Scientist: The target is an EfeO-type cupredoxin-like domain-containing protein from Pseudomonadota: MKKFLLLPLLLSASLPALADTPTFEITIKDHQFNPAHLEIPAHQQVKLVVKNLDDTAEEFEGEDFHAEKVVAGNSQITVLVGPFGPGEFEFFGEFHEDTAQGSLIVK

The starting antibody Fv, numbered sequentially along each chain, is: VH: QITLKESGPTLVKPTQTLTLTCTFSGFSLSTTGVLYSWIRQPPGKALEWLASIFSSDRTKNNPSLKSRLTVTKDTSKNQVVLTMTNMDPVDTATYYCARTQASSKDLTGLDVWGQGTLVTVSS VL: DIQMTQSPSSLSTSVGDRVTITCRASQGINNFLAWYQQKPGKAPKLLIYATSKLQSGVASRFSGSGSGTDFTFTISSLQPEDVATYFCQQIQERPYTFGQGTKLEIK

Colleague: The structures and binding outcomes here are all predictions, with no experimental data behind them.

Scientist: VH G33 in CDR-H1 makes a backbone hydrogen bond with target F95, and VH F54 in CDR-H2 rests against target E94 and F95. Could VH G33E/F54Y boost binding?

Colleague: Yes, it is predicted to, and both mutations carry forward. VH E33 hydrogen-bonds to target H96, while VH Y54 keeps the ring's packing and bonds to target E59. VL Q92 gains a backbone bond with target V70, though VH L35 and K60 lose contacts. The new polar bonds probably help, but neither mutation can be credited alone.

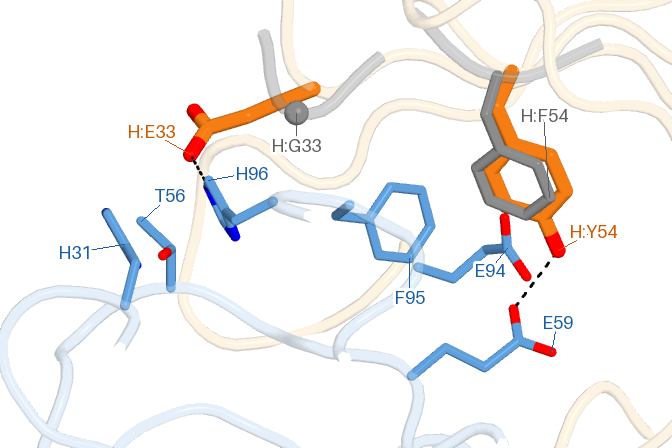
VH G33E/F54Y near target E59, F95 and H96, with old side chains gray, new ones orange and target residues blue. The close-ups each come from a single predicted structure, whose polar contacts are dashed; the text follows the consensus of the predictions, so the two can differ.

Scientist: VH Y54 shares target F95 with VH A102 in CDR-H3. Does VH Y54K/A102G bind less or more tightly than the best design so far?

Colleague: Far less tightly, by prediction. No reliable bound arrangement emerges, so I can only infer that removing both a ring and a methyl group leaves target F95 poorly covered.

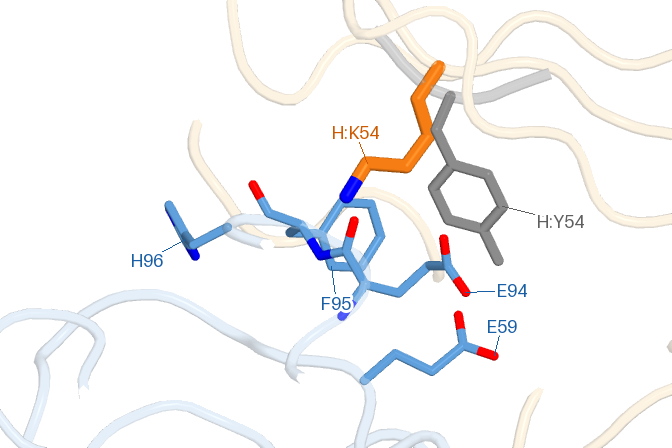
VH Y54K laid onto the earlier design's pose, near target E59, E94 and F95.

Scientist: VH S56 grazes target E94 and E97, while VH L107 in CDR-H3 nestles against target A57, V70 and F95. VH S56Q/L107T: good idea or bad?

Colleague: Bad idea; predicted binding drops sharply. The mutant cannot be placed with confidence. Threonine may be too short and polar for that hydrophobic patch, although the glutamine could contribute.

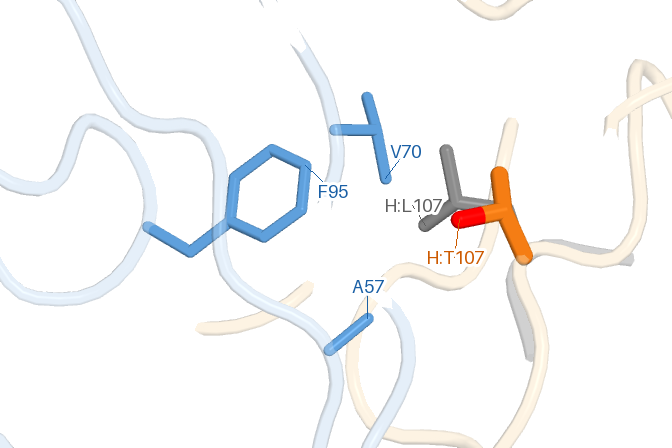
VH L107T beside target A57, V70 and F95.

Scientist: Back to the pair touching target F95. Judge VH Y54W/A102V: does binding drop?

Colleague: Yes, computed binding drops steeply, again without a trustworthy pose. Tryptophan lacks tyrosine's hydroxyl for target E59, and two larger side chains may crowd the site.

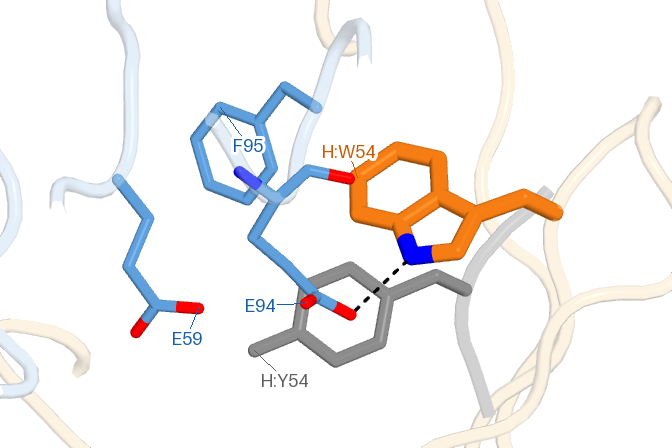
VH Y54W beside target E59, E94 and F95.

Scientist: VH S103 only brushes target T56, much as VH S56 brushes target E94 and E97. Would VH S56T/S103L count as affinity-maturing?

Colleague: No, it erodes predicted affinity. VH T56 bonds to the backbone of target E94 and meets target F95, while VH L103 hardly engages. These contacts don't explain the loss.

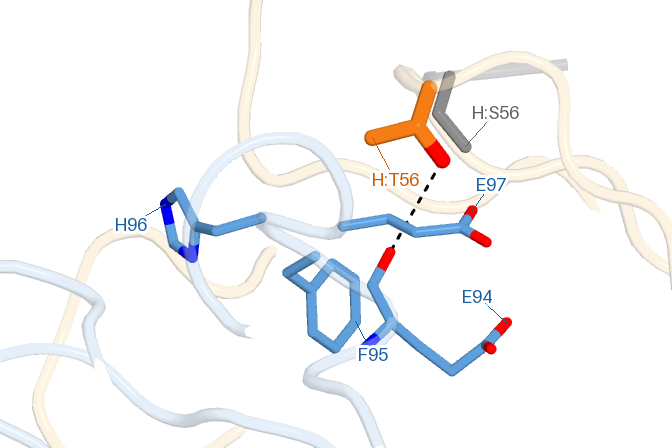
VH S56T near target E94, F95 and E97.

Scientist: VH S104 in CDR-H3 pairs backbone to backbone with target A57. Would VH S104D be expected to bind less well than the best design so far?

Colleague: Yes, it is predicted to bind less well. That bond survives, and VH E33 gains one to target T56, so contacts give no clear cause. Perhaps another negative charge is unwelcome near target D55.

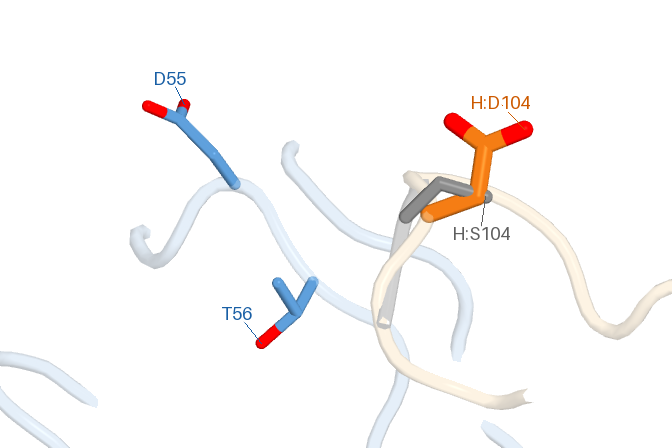
VH S104D near target D55 and T56.

Scientist: VH A102 sits against target F95, and VH D106 just reaches target A72. Could VH A102S/D106E boost binding?

Colleague: No, it is expected to reduce it. Both keep those neighbours, but VH K105 loses its backbone bond with target D55. The loop may shift, or serine may suit the aromatic ring less than alanine does.

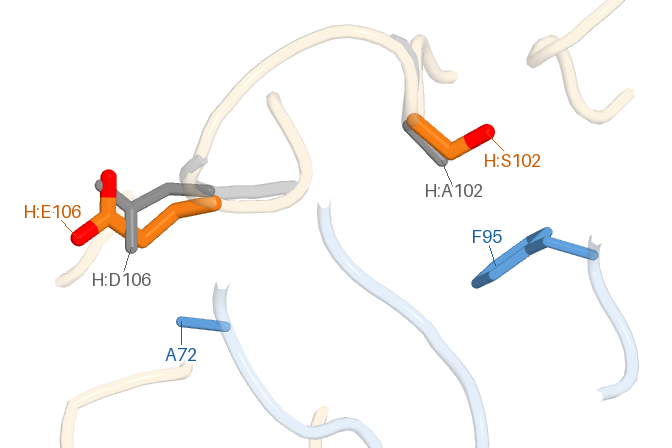
VH A102S/D106E with target A72 and F95.

Scientist: VL N30 in CDR-L1 makes only glancing contact with target I77. Does VL N30Q bind less or more tightly than the best design so far?

Colleague: More tightly in the prediction, so it is kept. VL Q30 hydrogen-bonds to the backbone of target Q76, and VL R94 adds a backbone bond to target E68. The extra methylene probably gives the amide the reach it needs.

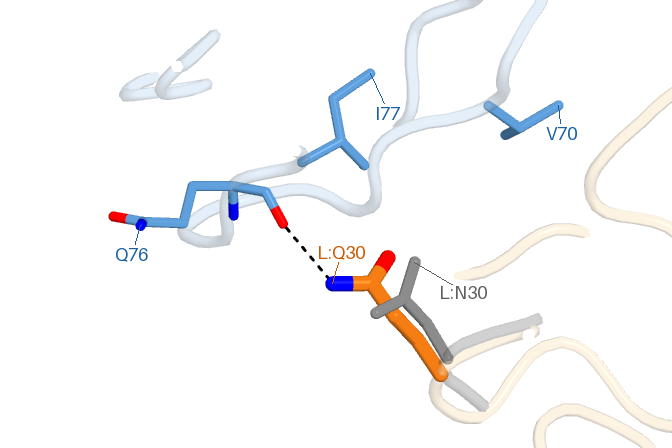
VL N30Q near target V70, Q76 and I77.

Scientist: VH Q101 has no lasting target contact, and VL Y96 in CDR-L3 skims target E59. VH Q101R/VL Y96W: good idea or bad?

Colleague: Bad idea; modelled binding drops. Neither new residue holds the target. VH K60 swaps a salt bridge with target E94 for one with E68, and VL R94 loses its bridge to target E61 and its backbone bond to E68. The harm may be indirect, through this charged network.

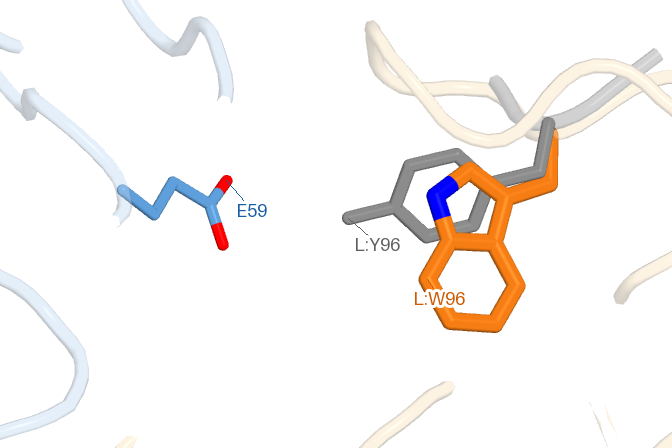
VL Y96W near target E59.

Scientist: VH S104 still has its backbone bond with target A57. Judge VH S104G: does binding drop?

Colleague: Yes, predicted binding drops. The bond gives way to faint contacts, VH A102 comes off target F95, and VH K60 loses its bridge to target E63. Glycine may loosen the loop when nothing else steadies it.

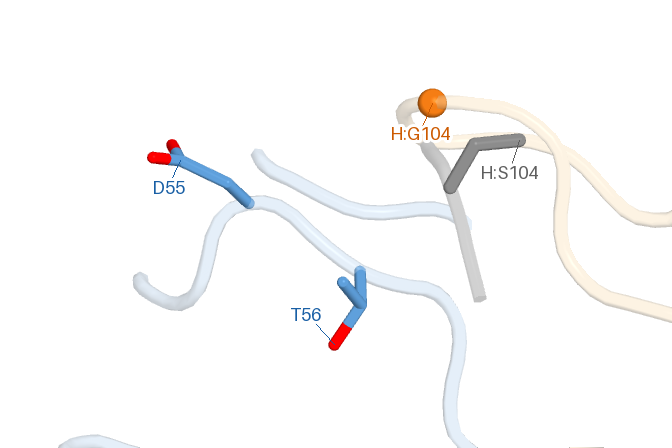
VH S104G near target D55 and T56.

Scientist: VL Q30 bonds to target Q76, and VL Y96 lies at the edge of target E59. Would VL Q30V/Y96H mature affinity?

Colleague: No, computed affinity erodes. VL V30 merely grazes target I77, VL H96 finds no steady partner, and several other contacts go. Valine cannot replace the amide's hydrogen bond, which is plausibly part of the cost.

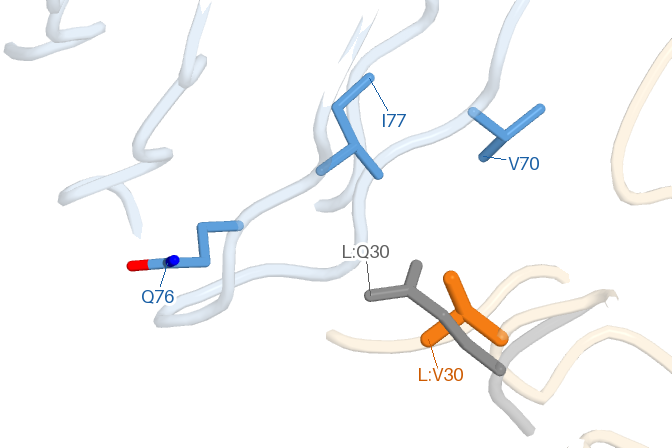
VL Q30V near target V70, Q76 and I77.

Scientist: VL R94 in CDR-L3 forms salt bridges with target E59, E61 and E68, while VL Q30 holds target Q76. Would VL Q30N/R94F be expected to bind less well?

Colleague: Yes, its predicted binding is much weaker. VL F94 only leans on target E68, and VL N30 falls short of target Q76. New bonds from VH K60 and VL Y96 don't compensate. Beyond undoing the earlier gain, this mutant likely suffers from leaving an acidic cluster without its arginine.

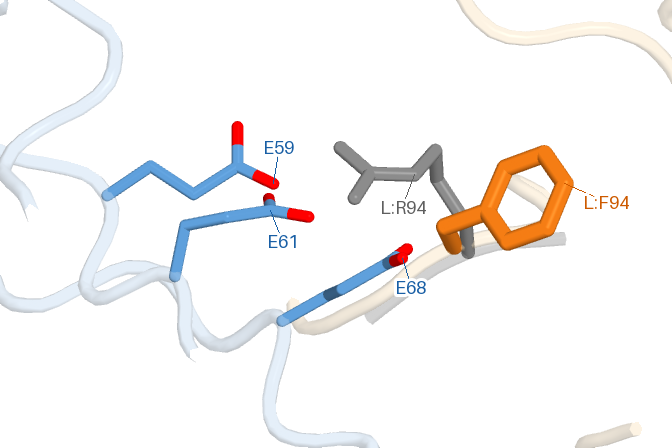
VL R94F with target E59, E61 and E68.

Scientist: VH S104 bonds with target A57, and VH D106 scarcely meets target A72. Could VH S104G/D106Y boost binding?

Colleague: Yes, a boost is predicted, and both carry forward. VH Y106 lies against target A72, and VH G104 keeps the backbone bond. VH K105 trades its bond with target D55 for another to G73. Since the glycine alone is unfavorable, the gain points to the tyrosine, whose packing may steady the loop.

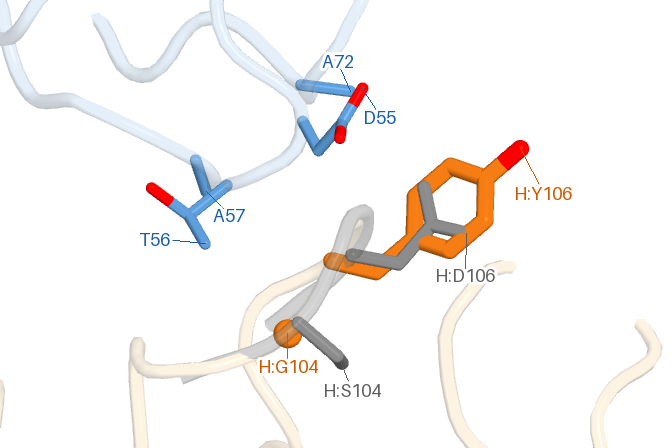
VH S104G/D106Y near target D55, A57 and A72.

Scientist: VH L107 contacts target V70 and F95, and VL F32 in CDR-L1 covers target V70, V71 and A72. Does VH L107F/VL F32L bind less or more tightly?

Colleague: Far less tightly, as modelled. VH F107 adds contact with target A57, but VL L32 reaches only target V70, and VL Q30 moves its bond from target Q76 to V70. Both sites remain hydrophobic, so shape seems to matter too.

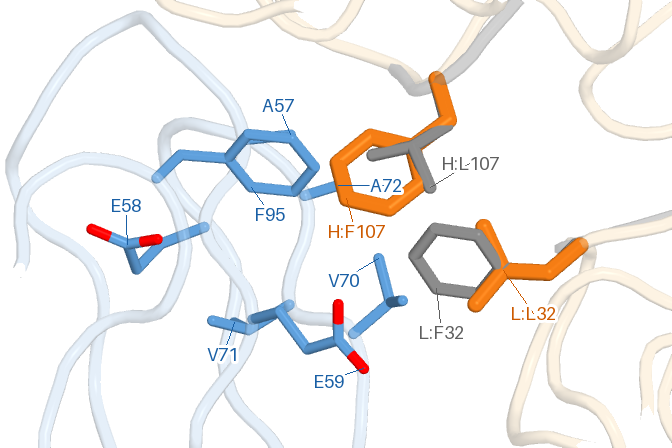
VH L107F/VL F32L with target A57, V70, V71, A72 and F95.

Scientist: VH K105 makes two hydrogen bonds with target G73, and VL F32 spans target V70 to A72. VH K105I/VL F32Y: good idea or bad?

Colleague: Bad idea; predicted binding falls a long way. VH I105 touches target D55 but keeps only the backbone-to-backbone bond with G73. VL Y32 adds a bond to target A72, yet VL Q92 loses its packing against target K69 and V70. Losing a positive charge near target D55 may hurt, but the two effects can't be separated.

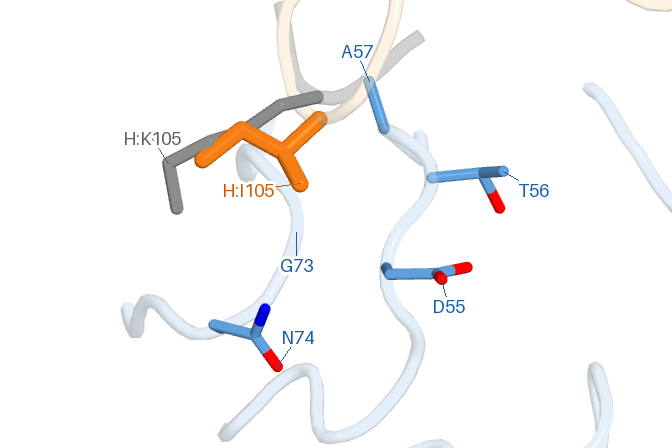
VH K105I near target D55, G73 and N74.

Scientist: VH E33 bonds to target H96, and VH A102 touches target F95. Judge VH E33L/A102V: does binding drop?

Colleague: No, predicted binding holds about steady, and the mutant isn't adopted. Both new side chains rest on target F95, perhaps offsetting the lost bond to H96. Valine being tolerated here suggests that tryptophan is the larger problem in VH Y54W/A102V, though the backgrounds differ.

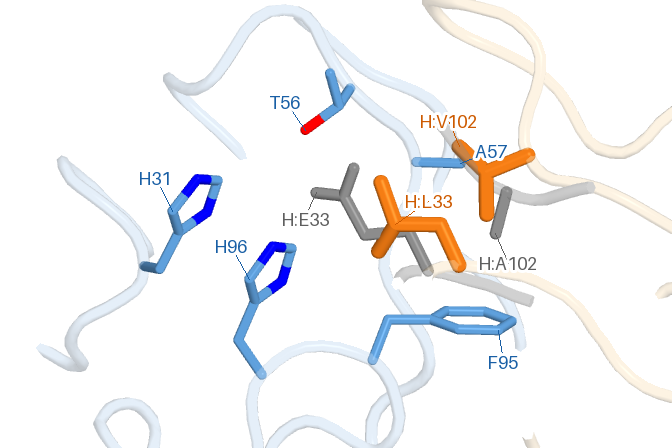
VH E33L/A102V near target F95 and H96.

Scientist: Which design is best overall?

Colleague: The one carrying VH G33E/F54Y/S104G/D106Y and VL N30Q. It has a confidently modelled interface and is predicted to bind far better than the start: VH: QITLKESGPTLVKPTQTLTLTCTFSGFSLSTTEVLYSWIRQPPGKALEWLASIYSSDRTKNNPSLKSRLTVTKDTSKNQVVLTMTNMDPVDTATYYCARTQASGKYLTGLDVWGQGTLVTVSS VL: DIQMTQSPSSLSTSVGDRVTITCRASQGIQNFLAWYQQKPGKAPKLLIYATSKLQSGVASRFSGSGSGTDFTFTISSLQPEDVATYFCQQIQERPYTFGQGTKLEIK

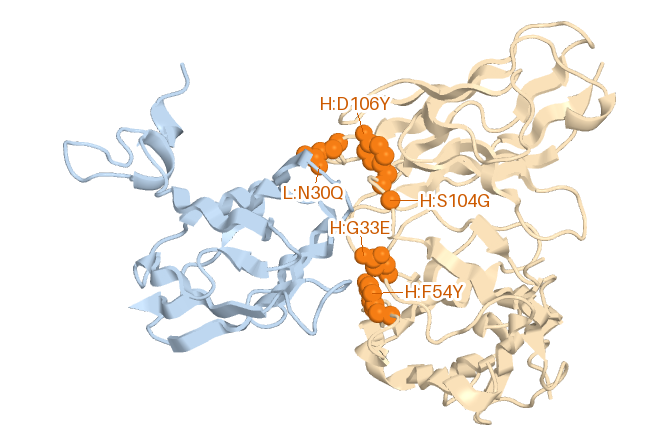
The final complex, with the target pale blue, the binder pale orange and side chains that differ from the start as orange spheres.

Scientist: What does this target want from a binder?

Colleague: The predictions favor a closely fitted hydrophobic centre. That means tyrosine at VH 54 and a small nonpolar residue at VH 102 against target F95, leucine at VH 107 between target F95 and V70, and the rings of VL F32 and VH Y106 over target V70 to A72.

Around it, they favor positive charges facing the target's glutamates, supplied by VL R94 and by VH R58 and K60, although those last two are never varied. Hydrogen bonds complete the rim, from VL Q30 to target Q76, VH K105 to target G73 and VL Q92 to target V70. VH 33 looks more flexible, taking glutamate, or leucine alongside VH V102.

They argue against removing the basic residues at VL 94 or VH 105, placing an acid at VH 104, or using glycine there without VH Y106. Reshaping VH Y54, VH L107 or VL F32 also looks costly, though that evidence comes entirely from double mutants.